# Nanobody changes at a helical site on a TIGR04540 family protein

An aspartate on one of the target's helices marked the spot where the starting nanobody's CDR2 and CDR3 converged. The target was a TIGR04540 family protein from Bacilli, possibly a single domain of it. All structures and binding outcomes here were computed rather than measured.

Target sequence: MDFRRFYRTQRELGTAINEIIDAYWAEQLNDQQLSEKVKSIYKWNQEKLMKEQDFTTVIRQMCGKRRLKIVKDVLNNTEKA

Starting nanobody: QVQLVESGGGSVQAGGSLRLSCAASGSISDVFTYGWFRQAPGKEREGVAALRAPTGATYYANSVKGRFTVSLDNAKNTVYLQMNSLKPEDTALYYCAAALSFSLGVLSEEAYDYWGQGTQVTVSA

Folding the sequences together gives this model.
């Protein structure tokens, strides 16, 4: 699967997040690949992904709690040494 | 809250097999990873095997690869550690652990939130 760094719309971003997490669930991505792709999404798409300290409404609706928990977990690992 | 109870420990001669069980209860739908750890007297606790609940992916310490198998029975909410070709070096108190969050250090104690009380495994020469 080809994943871009930057997405123009929140819908495209939400679709990409779902594809990343679903690929991980299907074992098409390993733990390291999951971490790298989620961190890239965060780095290049913050305004579409986050509003203040939460996910945007579109992202929450598209991805759901289970996928976004994994996203949050990955990003919290970045904050830990 | 997750509660973990290990069982199946005991004494066996080298070359033998044992199967450990870990019954999980409480808020277990949120468990992301189950792990097995062991601690020999006077040593630090070390990761032995782990299983990602959503994917079924498994991980093993090099010292046990090919001899130990971790599995999950979702119907019984029970994690198993099948230990074959046991060696005296496998003698330890074995712990089951559960993590609610993803982390890269799947065999690292720091990744786990809940712990069982342990079950003793003794392997005689």
């Amino acid at each position: 699967m080809d994943f871009r760094r930057f997405y123009r719309t929140q819908r495209e971003l939400g679709t990409a997040i779902n594809e990343i997490i679903d690929a991980y669930w299907a074992e098409q991505l390993n733990d390291q690949q999951l971490s790298e792709k989620v961190k890239s999404i965060y780095k290049w798409n913050q305004e579409k992904l986050m509003k203040e300290q939460d996910f945007t409404t579109v992202i929450r609706q598209m991805c759901g709690k289970r996928r976004l928990k994994i996203v949050k977990d990955v990003l919290n690992n970045t904050e830990k040494a | 809250q997750v509660q973990l109870v290990e069982s199946g420990g005991g004494s066996v001669q080298a070359g033998g097999s044992l199967r450990l069980s870990c019954a999980a209860s409480g808020s277990i739908s949120d468990v992301f990873t189950y792990g097995w750890f062991r601690q020999a007297p006077g040593k630090e606790r070390e990761g032995v095997a782990a299983l990602r609940a959503p994917t079924g992916a498994t991980y093993y310490a090099n010292s046990v690869k090919g001899r130990f198998t971790v599995s999950l029975d979702n119907a019984k909410n029970t994690v198993y550690l099948q230990m074959n070709s046991l060696k005296p070096e496998d003698t330890a108190l074995y712990y089951c652990a559960a993590a609610l969050s993803f982390s890269l250090g799947v065999l690292s104690e720091e990744a786990y939130d809940y712990w069982g009380q342990g079950t003793q495994v003794t392997v005689s020469a």

Numbering runs sequentially along each chain and follows no antibody scheme. The aspartate, target D31, formed a salt bridge with binder R52 and a hydrogen bond with binder Y59, both in CDR2, while F102 and L104 of CDR3 packed against it. Elsewhere, binder F32 in CDR1 rested on target Y24 and I70. Each mutant was built on the current lead, initially the starting design, and compared with it.

## L104Y

Binder L104 lay against target D31 and S35. With tyrosine in its place, predicted binding was greatly reduced, and the starting design remained the lead. The mutant had no reliable docked position, perhaps because a rigid phenol ring could not fit where leucine had.

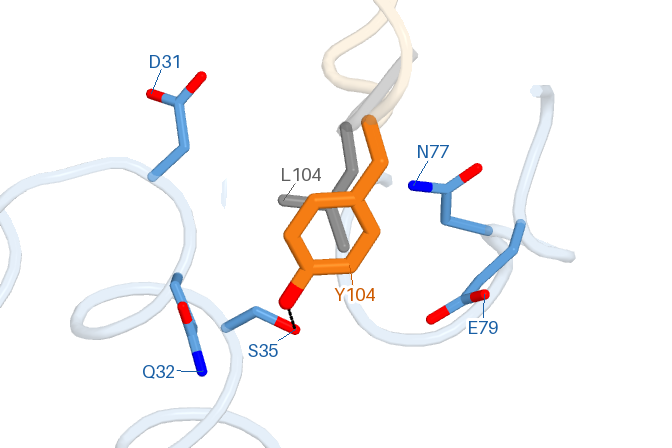
L104Y is shown near target D31, Q32 and S35, with the old side chain gray, the new one orange and target residues blue, as in all close-ups. The close-ups each come from a single predicted structure, whose polar contacts are dashed; only those that persist from model to model count as bonds in the text.

## S103H

In CDR3, binder S103 only grazed target N77. Histidine ranked better and was carried forward. It packed against N77, and binder L104 gained a contact with target Q32. The imidazole ring probably offered the asparagine's amide a broader surface than serine could.

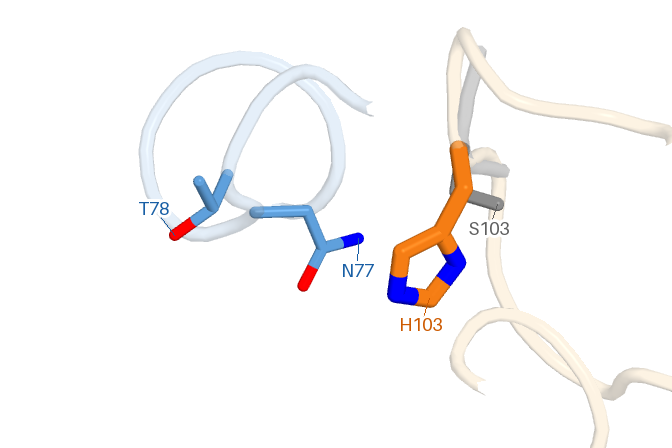
S103H is shown with target N77 and T78.

## T55I and L104Y

Binder T55 in CDR2 touched target W25 and E27, while L104 now rested on target D31 and Q32. The isoleucine and tyrosine pair came out far behind in the prediction, with no dependable binding mode. L104Y had done the same alone, so little could be learned about T55I.

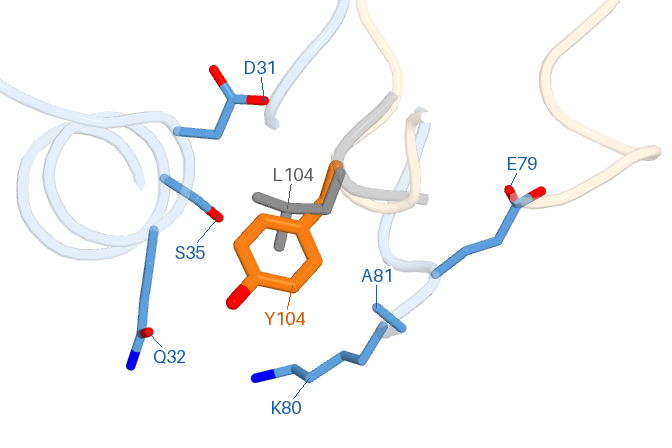
L104Y is shown with target D31, Q32, S35 and E79.

## G56L and F102I

Binder G56 in CDR2 had no stable target contact. Binder F102 packed among target D31, L34, D73 and V74, and its backbone hydrogen-bonded to D73 and N77. Together, the changes were predicted to be strongly deleterious and were dropped. The model could not place the nanobody with confidence. Isoleucine may have underfilled the ring's space, or losing glycine may have strained CDR2.

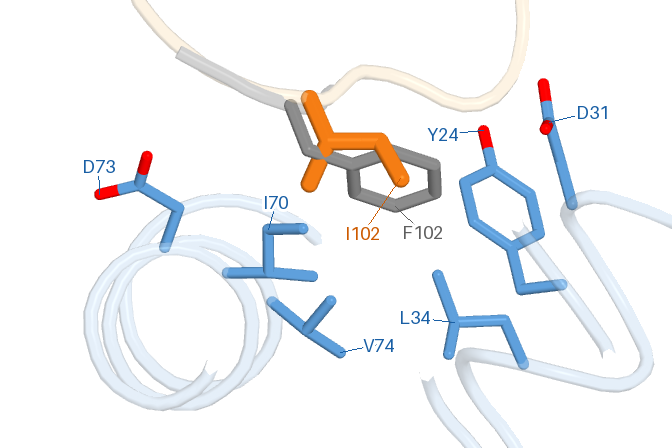
F102I is shown among target Y24, D31, L34, I70, D73 and V74.

## S108K

Binder S108 in CDR3 made no lasting contact with the target. Lysine was predicted to be neutral, and the current lead stayed. The new side chain merely brushed target K80, suggesting a peripheral position where added positive charge mattered little.

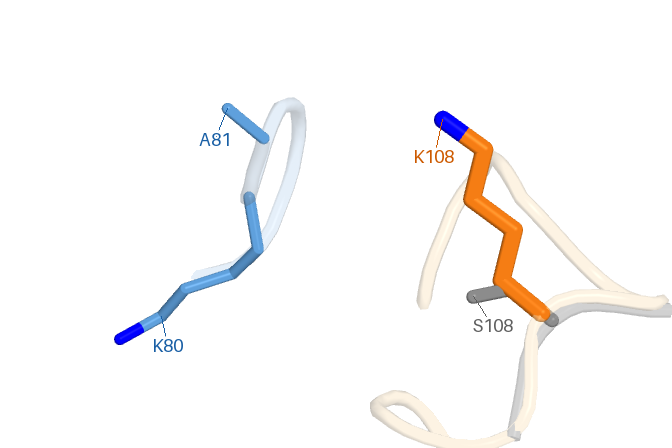
S108K is shown near target K80 and A81.

## T55K and F102V

Lysine replaced binder T55, beside target W25 and E27, and valine replaced F102, between target L34 and V74. The mutant ranked far worse and was set aside. Its docking was uncertain. Valine was probably too short to stand in for the ring, though T55K may have contributed.

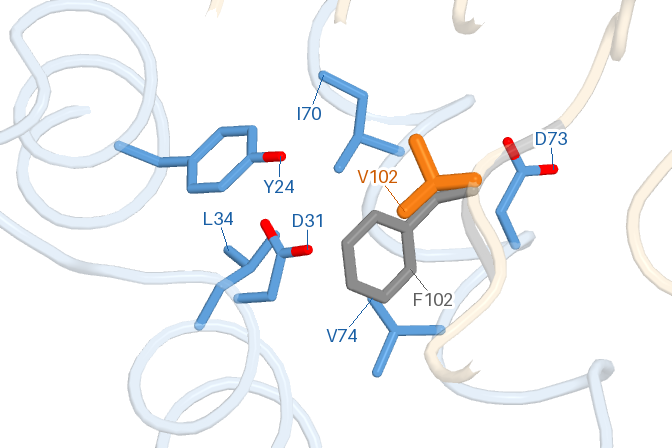
F102V, laid onto the earlier design's pose, is shown with target Y24, L34 and V74.

## L100I and H103T

In CDR3, binder L100 hydrogen-bonded to target K69 through its backbone, and H103 packed on target N77. With isoleucine and threonine there, predicted binding was reduced, so neither was kept. Both contacts survived, but binder S101 lost its packing on target D73. Two side chains branching close to the backbone may have shifted the loop, although their effects could not be separated.

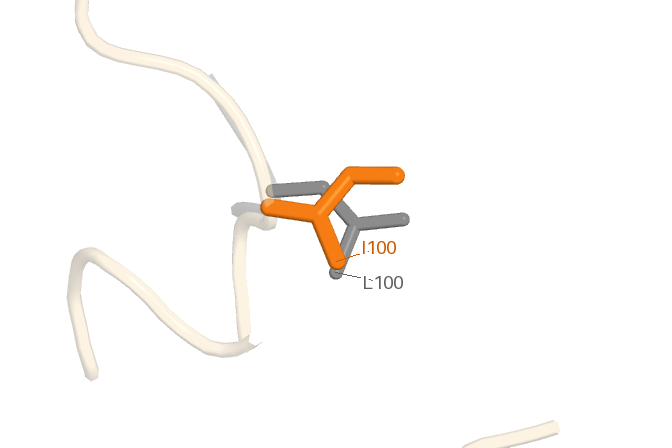
L100I is shown, with no target residue close enough to be drawn.

## F102Y and L104E

Binder F102, whose partners included target L34 and V74, became tyrosine, and L104, against target D31 and Q32, became glutamate. This pair fell far behind the current lead in the prediction. No convincing complex emerged. A hydroxyl among nonpolar side chains and a carboxylate beside D31 were both plausible costs.

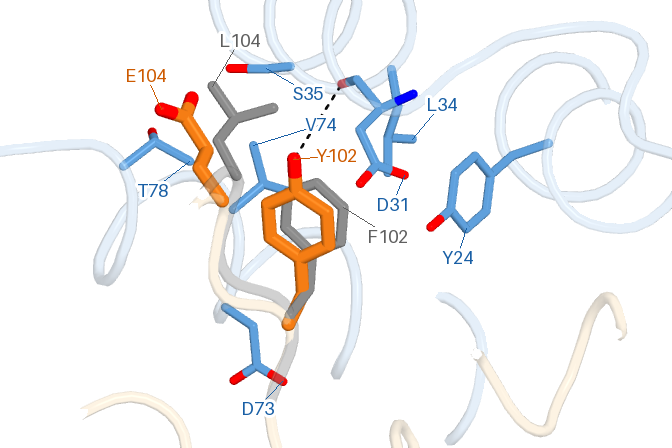
F102Y and L104E are shown with target D31, L34, S35, D73 and V74.

## L104V

Valine shortened binder L104, which packed on target D31 and Q32. The change was predicted to be highly deleterious and was discarded. V104 only skimmed target D31, Q32 and S35. Binder F102 gained target Y24, while S101 lost target D73. Hydrophobicity apparently was not enough without leucine's reach and shape.

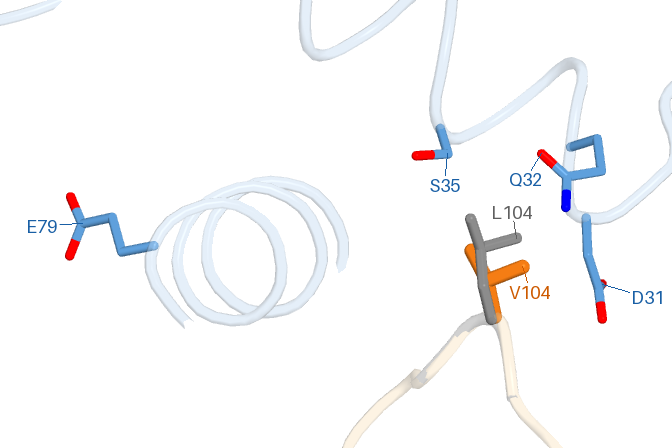
L104V is shown with target D31, Q32 and S35.

## L104F

Phenylalanine took the place of binder L104 against target D31 and Q32. It ranked much worse, leaving the current lead in place. As with tyrosine, no trustworthy placement was found, which pointed to the ring's bulk or shape as the problem, even without a hydroxyl.

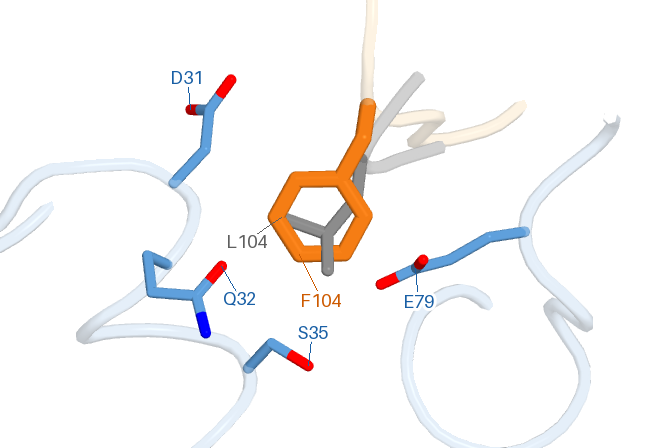
L104F is shown with target D31, Q32, S35 and E79.

## F102N and S108E

Asparagine replaced binder F102, which bridged target D31, L34, D73 and V74, and glutamate replaced the noncontacting S108. Predicted binding was sharply reduced, and both were dropped. The model settled on no clear pose. Exchanging a packed ring for a small amide seemed the likelier cause, but glutamate at 108 was never tested alone.

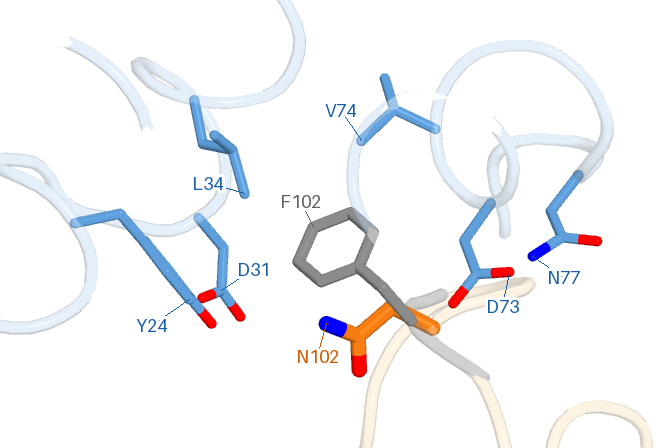
F102N, laid onto the earlier design's pose, is shown with target D31, L34, D73 and V74.

## A57K and A99S

Binder A57 in CDR2 lightly touched target E27, and A99 in CDR3 had no regular target partner. The lysine and serine pair came out ahead in the prediction and became the current lead. K57 still only grazed E27, and S99 gained no steady contact. Binder F102 added packing on target Y24, while L104 lost target Q32. Attraction between K57 and E27 may have helped, but the contacts did not clearly explain the gain or assign it to either change.

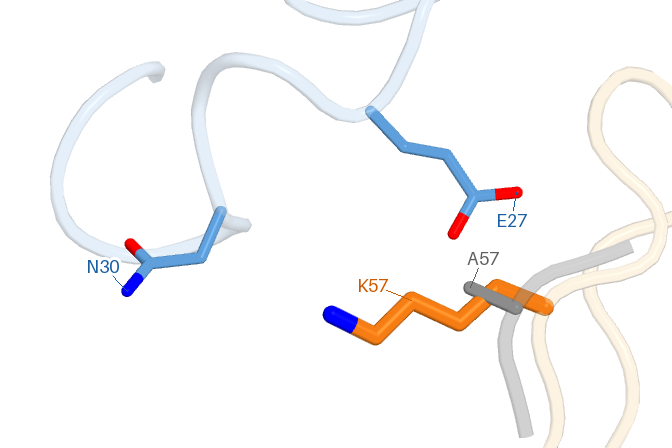
A57K is shown near target E27 and N30.

## L104N

Binder L104, now packed on target D31 and S35, was changed to asparagine. The mutant ranked far worse and was not retained. N104 made only glancing contacts with target D31, Q32, S35 and E79. Despite the polar surroundings, this spot seemed to reward leucine's close packing over a similarly branched amide.

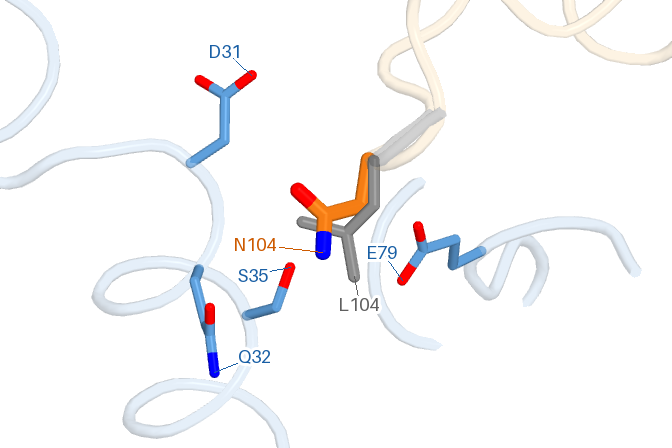
L104N is shown with target D31, Q32, S35 and E79.

## K57S and H103S

Serines replaced binder K57, at the edge of target E27, and H103, against target N77. The combination was predicted to be markedly deleterious, so the current lead stood. S57 formed a hydrogen bond to E27, but S103 only brushed N77. Binder F102 lost packing on target D73, and L104 regained target Q32. Undoing S103H probably accounted for some of the loss, and giving up the lysine's charge may have added to it. The new hydrogen bond did not compensate.

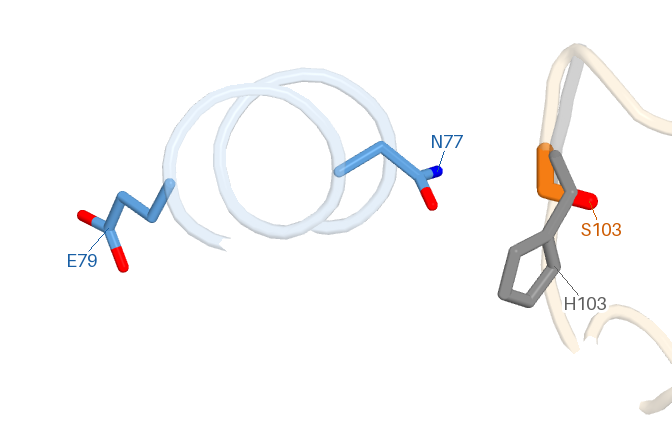
H103S is shown with target N77 and E79.

## Y59D and F102L

Binder Y59 hydrogen-bonded to and packed on target D31, while F102 touched target Y24, D31, L34, D73 and V74. With aspartate and leucine substituted, predicted binding was heavily reduced, and the mutant was abandoned. Its position on the target was unresolved. D59 could have repelled D31, and leucine lacked the ring's flat face, so either might have been responsible.

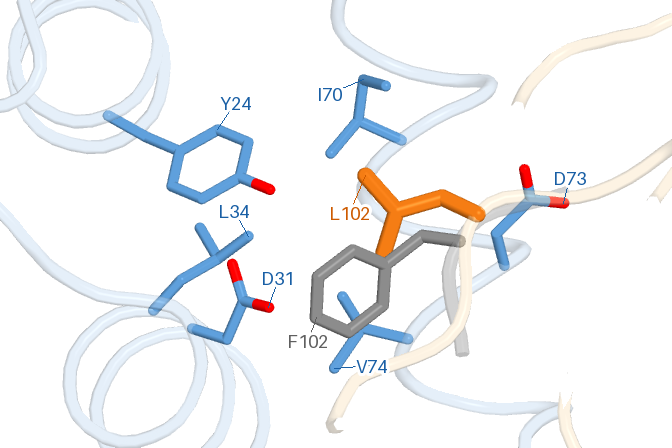
F102L is shown among target Y24, D31, L34, D73 and V74.

## F102R and H103V

Arginine replaced binder F102, next to target L34, D73 and V74, and valine replaced H103 on target N77. The prediction put this mutant far behind, and it went no further. No reliable complex was obtained. Although target D31 and D73 were acidic, the space between them probably suited a nonpolar ring better than a charge. Losing the histidine may have compounded this.

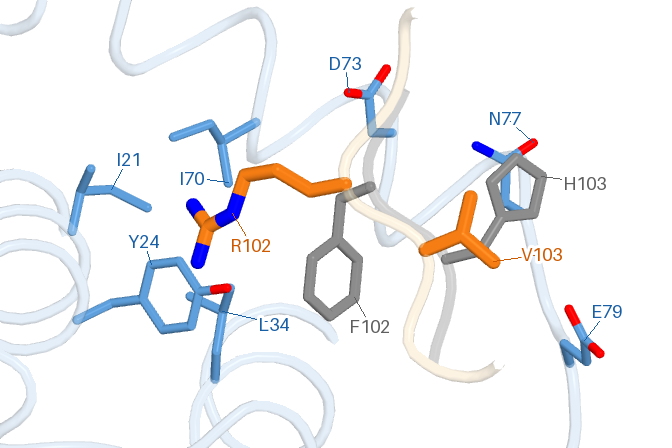
F102R and H103V, laid onto the earlier design's pose, are shown with target Y24, L34, D73 and N77.

## A53T and P54R

In CDR2, binder A53 had no persistent target contact, and P54 skimmed target W25 and R66. Threonine and arginine together were predicted to be beneficial and were adopted. R54 packed on W25, while T53 still had no steady partner. Arginine's flat, charged end can lie favorably against an indole ring, a plausible source of the gain, though neither change was isolated.

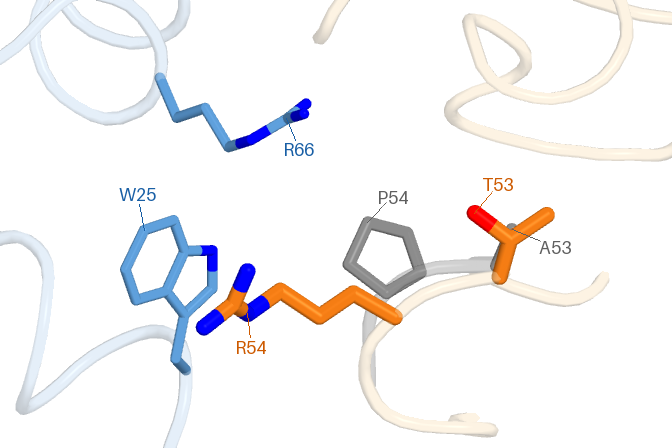
P54R and A53T are shown with target W25 and R66.

## R54K and S101R

Binder R54 lay on target W25, and S101 in CDR3 lightly touched target K69, D73 and N77. The lysine and arginine mutant ranked worse, and the current lead was kept. K54 still packed on W25, and R101 packed on D73 without a salt bridge. The contacts did not explain the decline. Lysine may have covered the indole less well, or R101 may have been repelled by K69.

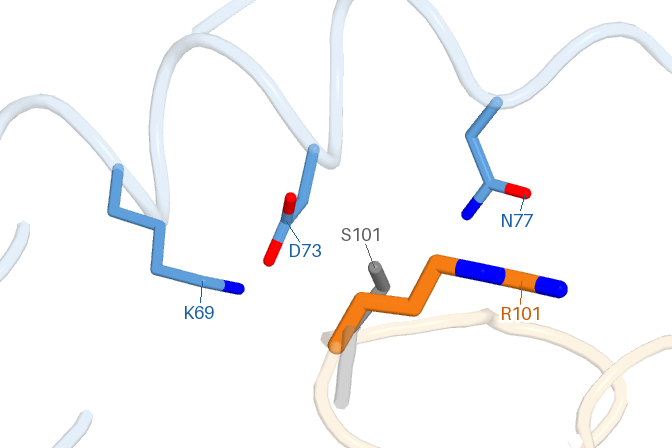
S101R is shown with target K69, D73 and N77.

## What this target wants from a binder

The best design carried A53T, P54R, A57K, A99S and S103H. It ranked far better than the start in predicted binding, with a confidently modelled interface.

Final nanobody: QVQLVESGGGSVQAGGSLRLSCAASGSISDVFTYGWFRQAPGKEREGVAALRTRTGKTYYANSVKGRFTVSLDNAKNTVYLQMNSLKPEDTALYYCAASLSFHLGVLSEEAYDYWGQGTQVTVSA

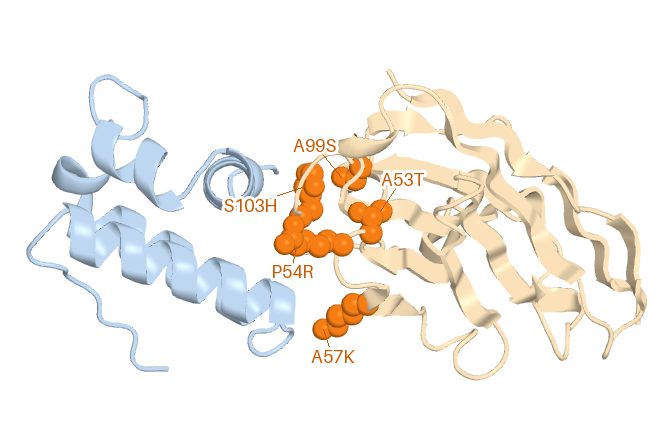
The final complex is shown with the target pale blue, the binder pale orange and side chains that differ from the start as orange spheres.

The predictions favored a CDR3 anchored by F102, with its ring among target Y24, D31, L34, D73 and V74 and its backbone bonded to D73 and N77. Every mutant replacing it ranked far worse, although each carried a second change. The evidence was cleaner for leucine at binder position 104, against target D31 and S35, where tyrosine, phenylalanine, valine and asparagine each sharply reduced predicted binding alone. Between them, histidine at 103 was favored over serine for packing on target N77.

In CDR2, the favored design kept R52 and Y59 as charged and hydrogen-bonding partners for target D31, with R52 also bonded to target Y24. It placed R54 on target W25, T55 against W25 and E27, and K57 near E27, though support for R54 and K57 came only from paired changes. Binder F32 on target I70 and the L100 backbone bond to target K69 completed the interface.

The predictions argued against replacing F102, against aromatic, shorter or polar side chains at 104, and, more tentatively, against acids facing target D31. Their gains came from changes around an intact F102 and L104.